# Mutating a nanobody against a Flavobacterium DUF4296 protein

The target was a DUF4296 domain-containing protein from Flavobacterium: MKKGILLIAVLFVSWSCKKELVSKPEGLIDSEKMMAIMYDLSLLDALKYETISLKDSIKIDPSGYVFKKYQIDSLQFAQSNSYYAANYIVYKEMHDAVIKRLEDKKQVVDSLSRGN

The starting binder was a 126-residue nanobody: QVQLQESGGGLVQAGGSLRLSCAASGSTDMSGLAGWYRQAPGKEREFVAGILGDIPLGYADSVKGRFTISRDNAKNTVYLQMNSLKPEDTAVYYCAVDAPAFSFSGPSPLGGYDYWGQGTQVTVSS

The two are predicted to dock like this:
């Protein structure tokens, strides 16, 4: 039945266009700044053994350092991350962009991967 | 106009030391990823050391224990202290830095860095 098939297709399209799953937080970190934060966190995560043990015998808190650099706090970051993560397509595109930028730094990333 | 300038290269005997500096003109914020690279004659450019802000990220195996990367945030200057130099360290040394406000949506910069210095020659005689 063509009318029934068309109605079902319209319902699927309407259903797919529903509103955002998570409300936009006050103080949302814009996507470019969010990706810069994610990029810096990824670089520092690769250092967890060597940099911590070498630099002053003091454990470095990577998120604390990055949050201070970008002048944000953990609540703002967590709320922004939840907002972006609620849209899988957007979140995947953000991570893919970060990964692509990291691949441009292949020599540094390779060195960090071998640093323990 | 932002320019990176390496300095501190030269001729040194094996076992000697040199300190390379990489400075940006103006008040450019260089808190992003920065690194030292080198290229010996007839070889590809290779990674030497990397730093994010004032946190050293890592070193090439060939220089670990002999070279130290650091940054003076007040001067926007990245340093490479090179100790116990060997003839195989002979190369042109390049500084590379990411701009603090790079775009993830735009084309990738050549070599993955926004700025490269012109290079400084280090020659280690045996």
């Amino acid at each position: 039945m063509k009318k029934g098939i068309l109605l079902i297709a319209v319902l699927f399209v309407s259903w797919s266009c529903k509103k955002e799953l998570v409300s936009k937080p006050e103080g949302l970190i814009d996507s470019e700044k969010m990706m810069a934060i994610m990029y810096d966190l990824s670089l520092l995560d690769a250092l967890k053994y060597e940099t911590i043990s070498l630099k002053d015998s003091i454990k470095i808190d990577p998120s604390g350092y990055v949050f201070k650099k970008y002048q944000i706090d953990s609540l703002q970051f967590a709320q922004s991350n939840s907002y972006y993560a609620a849209n899988y397509i957007v979140y995947k595109e953000m991570h893919d962009a970060v990964i692509k930028r990291l691949e441009d730094k292949k020599q540094v990333v390779d060195s960090l991967s071998r640093g323990n | 106009q932002v320019q990176l300038q390496e300095s501190g290269g030269g001729l040194v005997q094996a076992g000697g030391s040199l300190r390379l500096s990489c400075a940006a003109s103006g008040s450019t914020d260089m808190s992003g990823l920065a690194g030292w690279y080198r290229q010996a004659p007839g070889k590809e450019r290779e990674f030497v050391a990397g730093i994010l802000g004032d946190i050293p990220l890592g070193y090439a195996d060939s220089v670990k224990g002999r070279f130290t990367i650091s940054r003076d945030n007040a001067k926007n200057t990245v340093y490479l202290q090179m100790n116990s130099l060997k003839p195989e360290d002979t190369a042109v040394y390049y500084c590379a830095v990411d701009a603090p406000a790079f775009s993830f949506s735009g084309p990738s910069p050549l070599g993955g860095y926004d700025y490269w210095g012109q290079g400084t020659q280090v020659t280690v005689s045996s």

The site was mostly helical. The target offered greasy surfaces around Met35, Tyr39, Leu43, Leu44, Tyr65, Val108 and Leu112, along with the basic residues Lys100, Arg101 and Lys105. The nanobody met the greasy parts with Leu33 from CDR1, framework Phe47, Leu52, Ile55 and Leu57 from CDR2, and Phe102 and Phe104 from CDR3. Its Asp98 and Asp114 supplied salt bridges. Residues are numbered sequentially along each chain, not by an antibody scheme.

All structures and outcomes here were computed, with no binding measured in the lab. At each step, a script mutated the best design so far, the incumbent, and the variant was compared with it.

## Step 1: Y113W

Y113W, in CDR3, left predicted affinity about level, and the incumbent stayed. Tyrosine had rested against the target's Lys105, and tryptophan kept that contact while also reaching Val108. The larger ring fitted, but the extra surface brought no evident benefit.

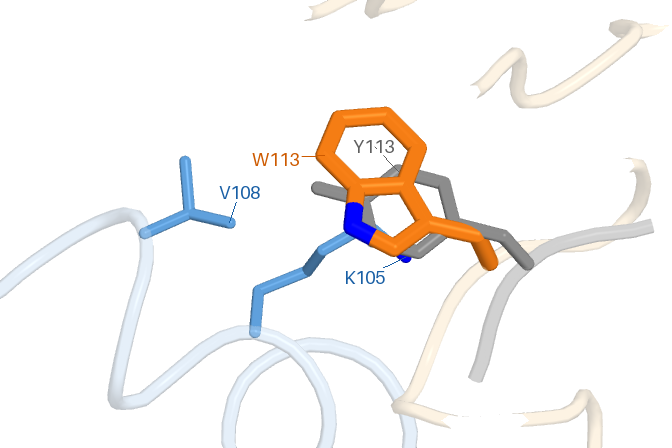
Y113W beside target Lys105 and Val108, with the old side chain in gray, the new one in orange and target residues in blue. Here and below, any dashes link polar atoms that lie close in one sampled model; some don't hold up in repeat predictions, and the text doesn't count them.

## Step 2: A99D

With A99D in CDR3, predicted affinity rose, and the variant became the incumbent. Neither alanine nor aspartate held a consistent contact with the target, so the contacts did not explain the gain. Added negative charge may have suited a loop facing a basic helix.

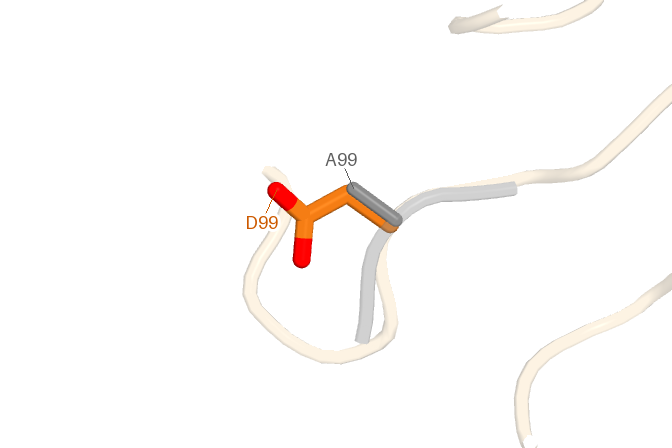
A99D, with no target residue near enough to be drawn.

## Step 3: S31I, D54T and S103T

Combining S31I, D54T and S103T, one in each CDR, sent predicted affinity sharply down. The binder's Ser31 had made a backbone hydrogen bond to target Lys69, Asp54 had hydrogen-bonded to target Tyr65, and Ser103 had grazed target Glu32. The variant could not be placed reliably. All the new side chains were beta-branched and may have strained the loops, but no single culprit could be identified.

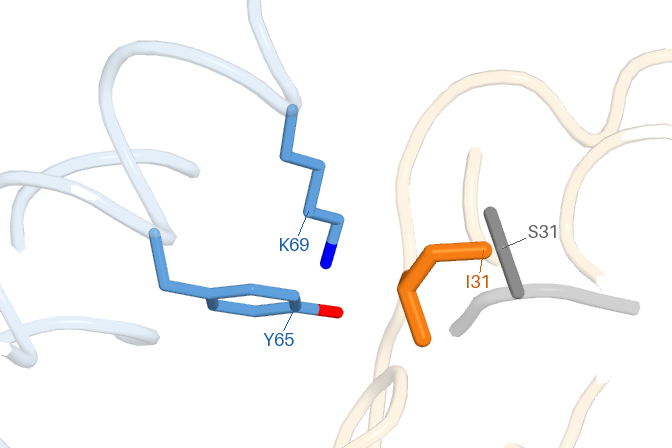
S31I with target Tyr65 and Lys69.

## Step 4: L57G

The CDR2 mutation L57G was expected to make a much weaker binder. Leucine had nestled against target Leu112, which glycine hardly reached. The nanobody repositioned, and its Leu33 lost target Leu43 while its Leu52 lost Asp40 and Leu44. New contacts elsewhere did not compensate, suggesting that Leu57 helped seat the wider hydrophobic face.

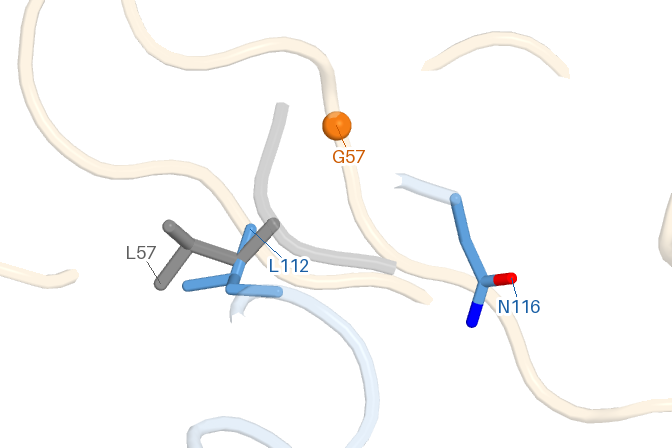
L57G with target Leu112 and Asn116, the old binder overlaid on the new pose.

## Step 5: P56V, P109G and Y113F

Predicted affinity fell with P56V in CDR2 plus P109G and Y113F in CDR3. Position 56 went from brushing target Leu47 to contacting and hydrogen-bonding with target Ser53. Position 109 let go of target Arg101, and the ring at 113 moved from Lys105 to Val108.

In the altered pose, the binder's Phe104 lost target Ala36, Tyr39 and a backbone hydrogen bond to Glu32. Removing both prolines may have loosened the loops, though the effects could not be separated.

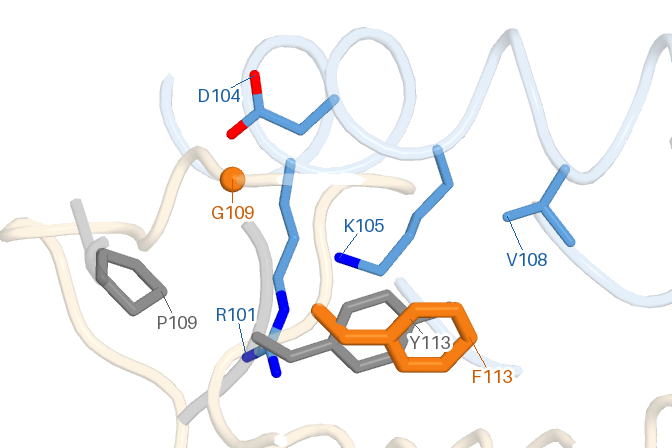
Y113F and P109G with target Arg101, Asp104, Lys105 and Val108.

## Step 6: S31G, S105D and G112D

S31G in CDR1, with S105D and G112D in CDR3, produced a steep fall in predicted affinity. No trustworthy complex emerged. Previously, the backbones of binder Ser31 and Gly112 had bonded to target Lys69 and Lys105, and Ser105 had skimmed target Glu32. An aspartate near that glutamate could have been repelled, or the loop may have needed its glycine.

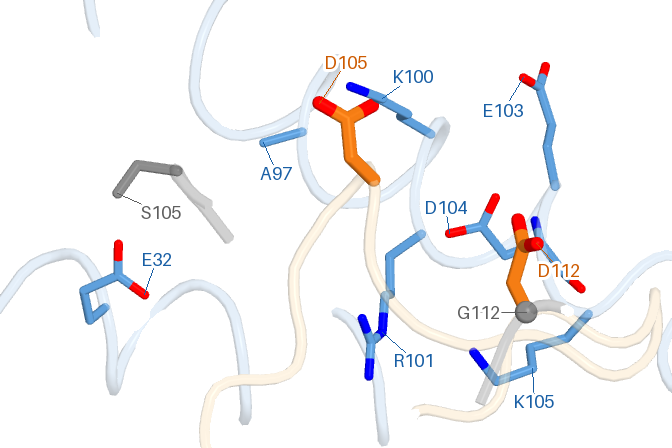
G112D and S105D, with the variant overlaid on the earlier pose, near target Glu32, Lys100, Arg101, Asp104 and Lys105.

## Step 7: P56D and F102I

Pairing P56D in CDR2 with F102I in CDR3 gave what was expected to be a far weaker binder. Aspartate lost the proline's faint contact with target Leu47, while isoleucine still met target Tyr39 and Arg101, as phenylalanine had. Such small contact changes hardly explained the drop. A flat ring may suit those neighbours better, or CDR2 may have missed its rigid proline.

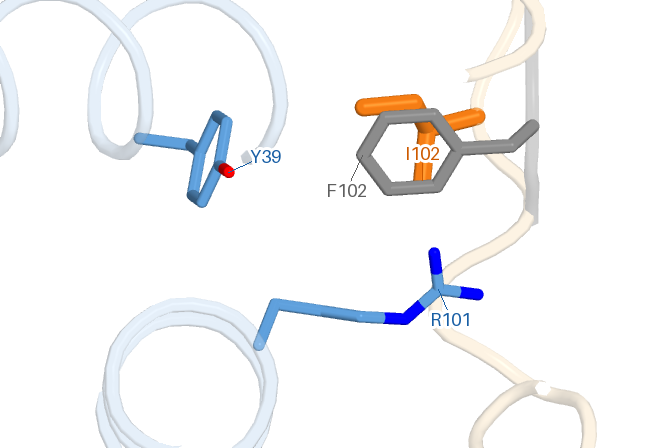
F102I with target Tyr39 and Arg101.

## Step 8: L33I, L57V and S103R

Predicted affinity plunged when L33I, L57V and S103R were introduced across the CDRs. The binder's Leu33 had lain against target Leu43 and Lys105, Leu57 against target Leu112, and Ser103 at the edge of target Glu32. The variant's placement was too uncertain to read new contacts. Shortening residue 57 echoed step 4, but either companion mutation could also have contributed.

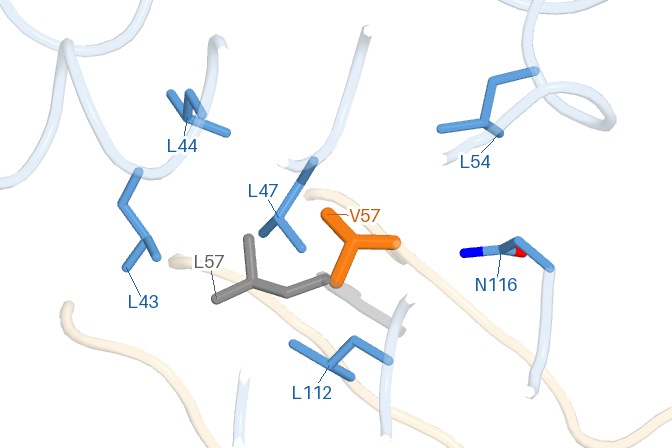
L57V with target residues including Leu43, Leu44, Leu47 and Leu112.

## Step 9: L110G

On its own, L110G in CDR3 lowered predicted affinity. Neither residue engaged the target consistently, yet the binder's Phe104 lost target Ala36, Tyr39 and its backbone bond to Glu32, while Phe102 picked up Ala36. The leucine probably supported the loop's shape, which a flexible glycine would do poorly.

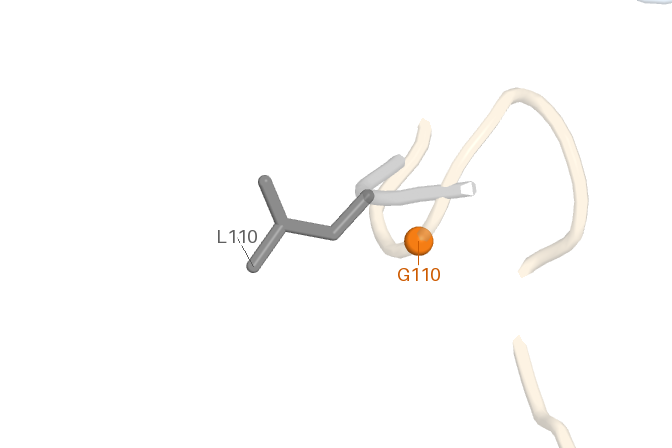
L110G, with the old binder overlaid on the new pose and no target residue within drawing range.

## Step 10: S105N, L110G and Y113F

A variant with S105N, L110G and Y113F, all in CDR3, was expected to be a weaker binder. Position 105 lost its slight touch on target Glu32, position 110 remained out of contact, and the ring at 113 traded target Lys105 for Val108.

As the nanobody resettled, its Phe47 gained target Leu112 and its Leu52 gained a backbone bond to Tyr65. However, its Phe104 suffered the same losses as in step 9, making L110G the likely cause.

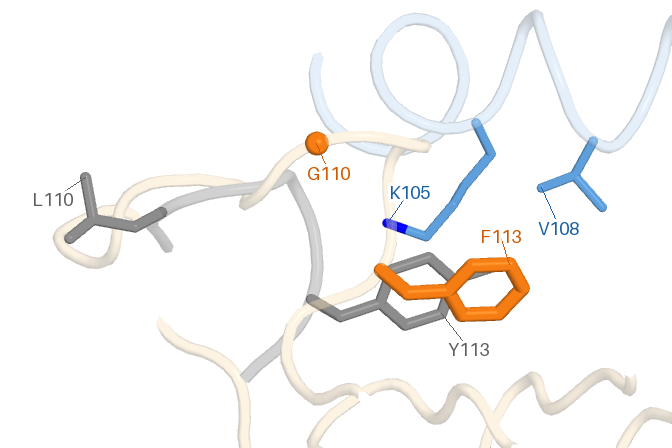
Y113F and L110G with target Lys105 and Val108.

## Step 11: P109V

P109V, in CDR3, cut predicted affinity heavily. Proline had leaned on target Arg101, whereas valine found no lasting partner. The binder's Phe104 again left target Ala36 and Tyr39, and a new hydrogen bond from Asp98 to Tyr39 did not make up for it. Since the glycine variant in step 5 showed similar losses, proline's backbone constraint plausibly helped shape CDR3.

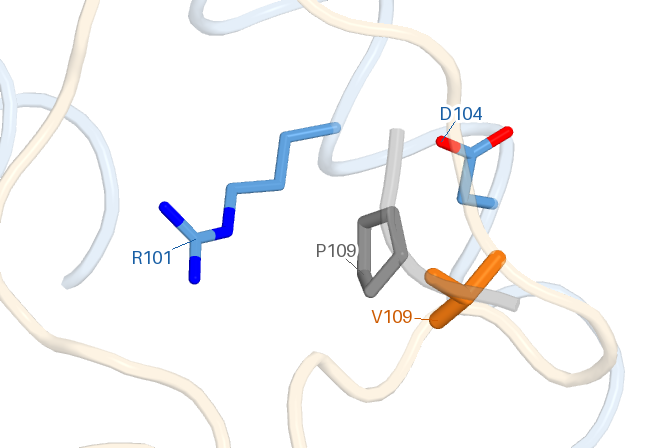
P109V with target Arg101 and Asp104.

## Step 12: I55W, G112E and Y113R

With I55W in CDR2 and G112E and Y113R in CDR3, the nanobody was expected to be a much weaker binder. Its Ile55 had fitted among target Leu44, Ile60 and Tyr65, while Gly112 and Tyr113 had both engaged target Lys105. No dependable pose was found. Tryptophan might have crowded its niche, glutamate might have distorted the loop, and arginine would have faced a like charge.

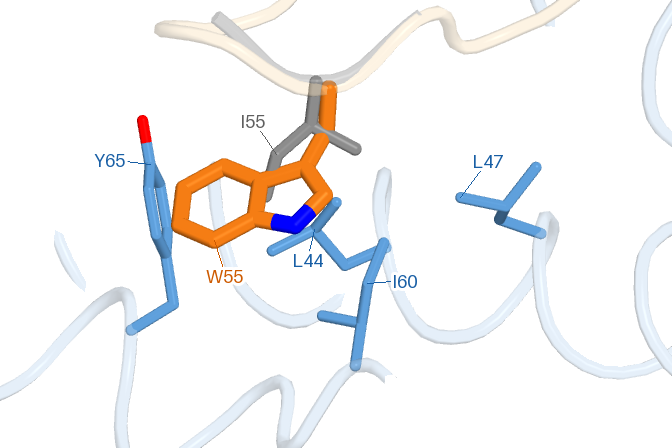
I55W, with the variant overlaid on the earlier pose, among target Leu44, Leu47, Ile60 and Tyr65.

## Step 13: G58F, F102W and D114W

A large fall in predicted affinity followed G58F in CDR2 with F102W and D114W in CDR3. The binder's Gly58 had just reached target Leu112, Phe102 had contacted Tyr39 and Arg101, and Asp114 had formed a salt bridge with Arg101. The new arrangement could not be resolved with confidence. Every mutation added bulk and one removed a charge partner, so both crowding and electrostatics were plausible causes.

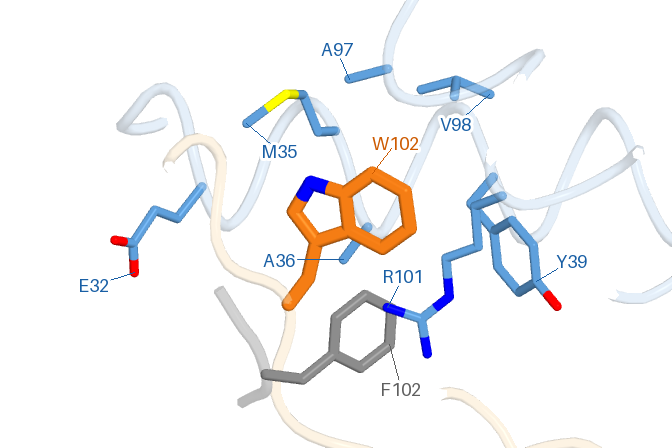
F102W with target residues including Met35, Ala36, Tyr39, Val98 and Arg101.

## Step 14: L33I and L52F

L33I in CDR1 and L52F in CDR2 together reduced predicted affinity. Residue 33 kept target Leu43 but exchanged Lys105 for Val108. Residue 52 retained target Asp40, Leu43 and Leu44 and added Tyr65.

The nanobody moved, gaining some contacts but separating its Ile55, Pro109 and Tyr113 from target Leu44, Arg101 and Lys105, respectively. Both mutations preserved hydrophobicity, so side-chain shape probably mattered.

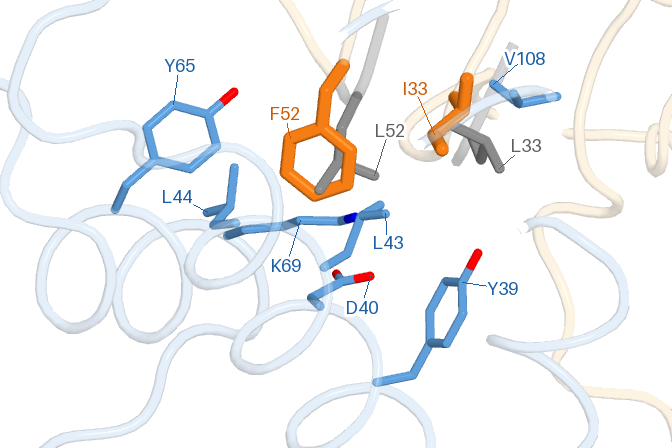
L52F and L33I with target residues including Asp40, Leu43, Leu44, Tyr65 and Val108.

## Step 15: L33N and D114S

Predicted affinity dropped steeply for L33N in CDR1 with D114S in CDR3. The variant had no convincing placement on the target. Asparagine put a polar amide where leucine had met target Leu43 and Lys105, and serine could not reproduce the salt bridge to target Arg101. Either loss might have been responsible.

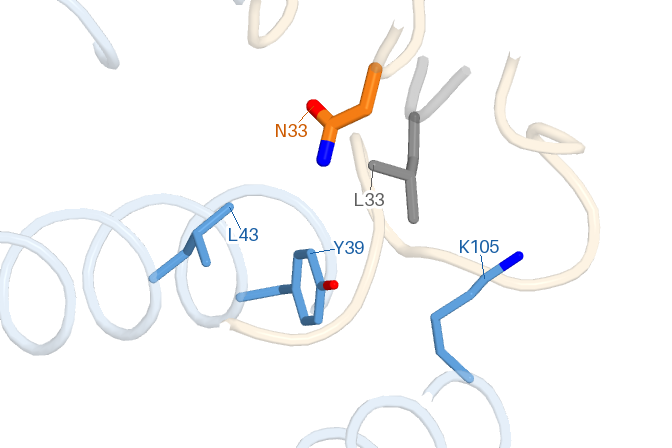
L33N with target Tyr39, Leu43 and Lys105.

## Step 16: I55L, S103G and Y113F

I55L in CDR2 with S103G and Y113F in CDR3 raised predicted affinity, and all were carried into the new incumbent. Residue 55 kept target Leu44 and Tyr65 while swapping Ile60 for Tyr49. Position 103 still only skimmed target Glu32, and the ring at 113 went from Lys105 to the greasier Val108.

The binding position adjusted. The binder's Phe47 gained target Leu112, and its Leu52 and Pro56 gained backbone bonds to Tyr65 and Tyr49. Its Phe104 lost the bond to target Glu32, and Pro109 left Arg101. Better seating of CDR2 may have helped, but no mutation was isolated, and Y113F had also appeared in losing variants.

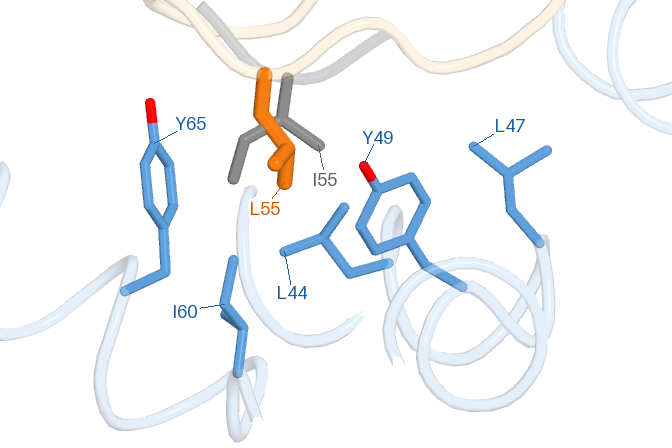
I55L with target Leu44, Leu47, Tyr49, Ile60 and Tyr65.

## Step 17: A34S and G106R

Adding A34S in CDR1 and G106R in CDR3 gave what was expected to be a stronger binder, which became the incumbent. Position 34 stayed clear of the target. Arg106 kept glycine's backbone bond to target Lys100 and also lay against target Arg101, despite their like charges. The binder's Phe104 gained target Met94, while Leu55 lost Tyr49. Arginines can stack, which may have offset the repulsion, but the credit could not be divided between the mutations.

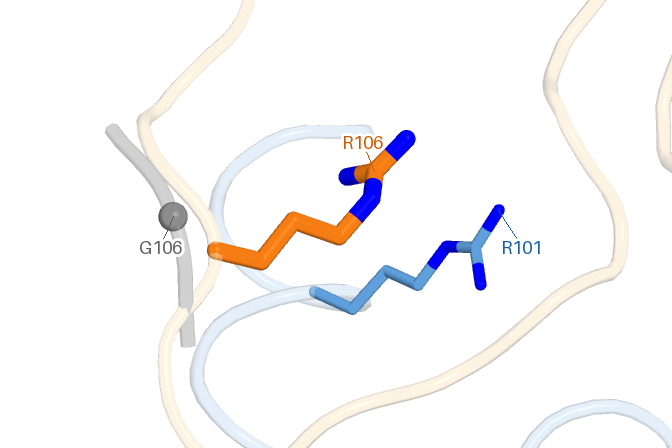
G106R with target Arg101.

## The resulting design

The best design overall carried A34S, I55L, A99D, S103G, G106R and Y113F: QVQLQESGGGLVQAGGSLRLSCAASGSTDMSGLSGWYRQAPGKEREFVAGILGDLPLGYADSVKGRFTISRDNAKNTVYLQMNSLKPEDTAVYYCAVDDPAFGFSRPSPLGGFDYWGQGTQVTVSS

Its predicted affinity was far above the start's, and its interface was modelled with confidence. Phe102 now filled the target patch around Met35, Ala36, Tyr39, Ala97 and Val98, originally occupied by Phe104, which had moved to Met35, Glu93 and Met94.

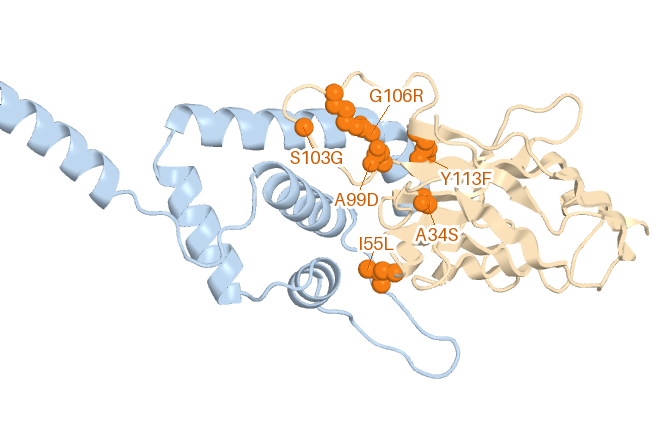
The whole final complex, with the target in pale blue, the binder in pale orange and side chains differing from the start as orange spheres.

## What this target wants from a binder

The predictions favored a broad, well-fitted hydrophobic face. Binder leucines at 33, 52, 55 and 57 covered target Leu43, Leu44, Tyr65, Leu47 and Leu112. Phenylalanines at 102 and 104 occupied the Met35 region, while those at 47 and 113 met target Leu112 and Val108.

Around the target's basic residues, the favored design kept Asp98 and Asp114 as partners for Lys105 and Arg101, with another aspartate at 99. Backbone hydrogen bonds from binder positions 31, 106 and 112 held target Lys69, Lys100 and Lys105. Arginine at 106 was accommodated even beside a like charge.

The clearest things to avoid, according to single-mutation predictions, were stripping the side chain from binder Leu57 or Leu110 and replacing Pro109 with valine. Variants that altered Leu33, Pro56, Phe102, Gly112 or Asp114 also fared poorly, though always alongside other mutations. Overall, the predictions favored preserving the residues that appeared to shape the loops, including those that did not touch the target.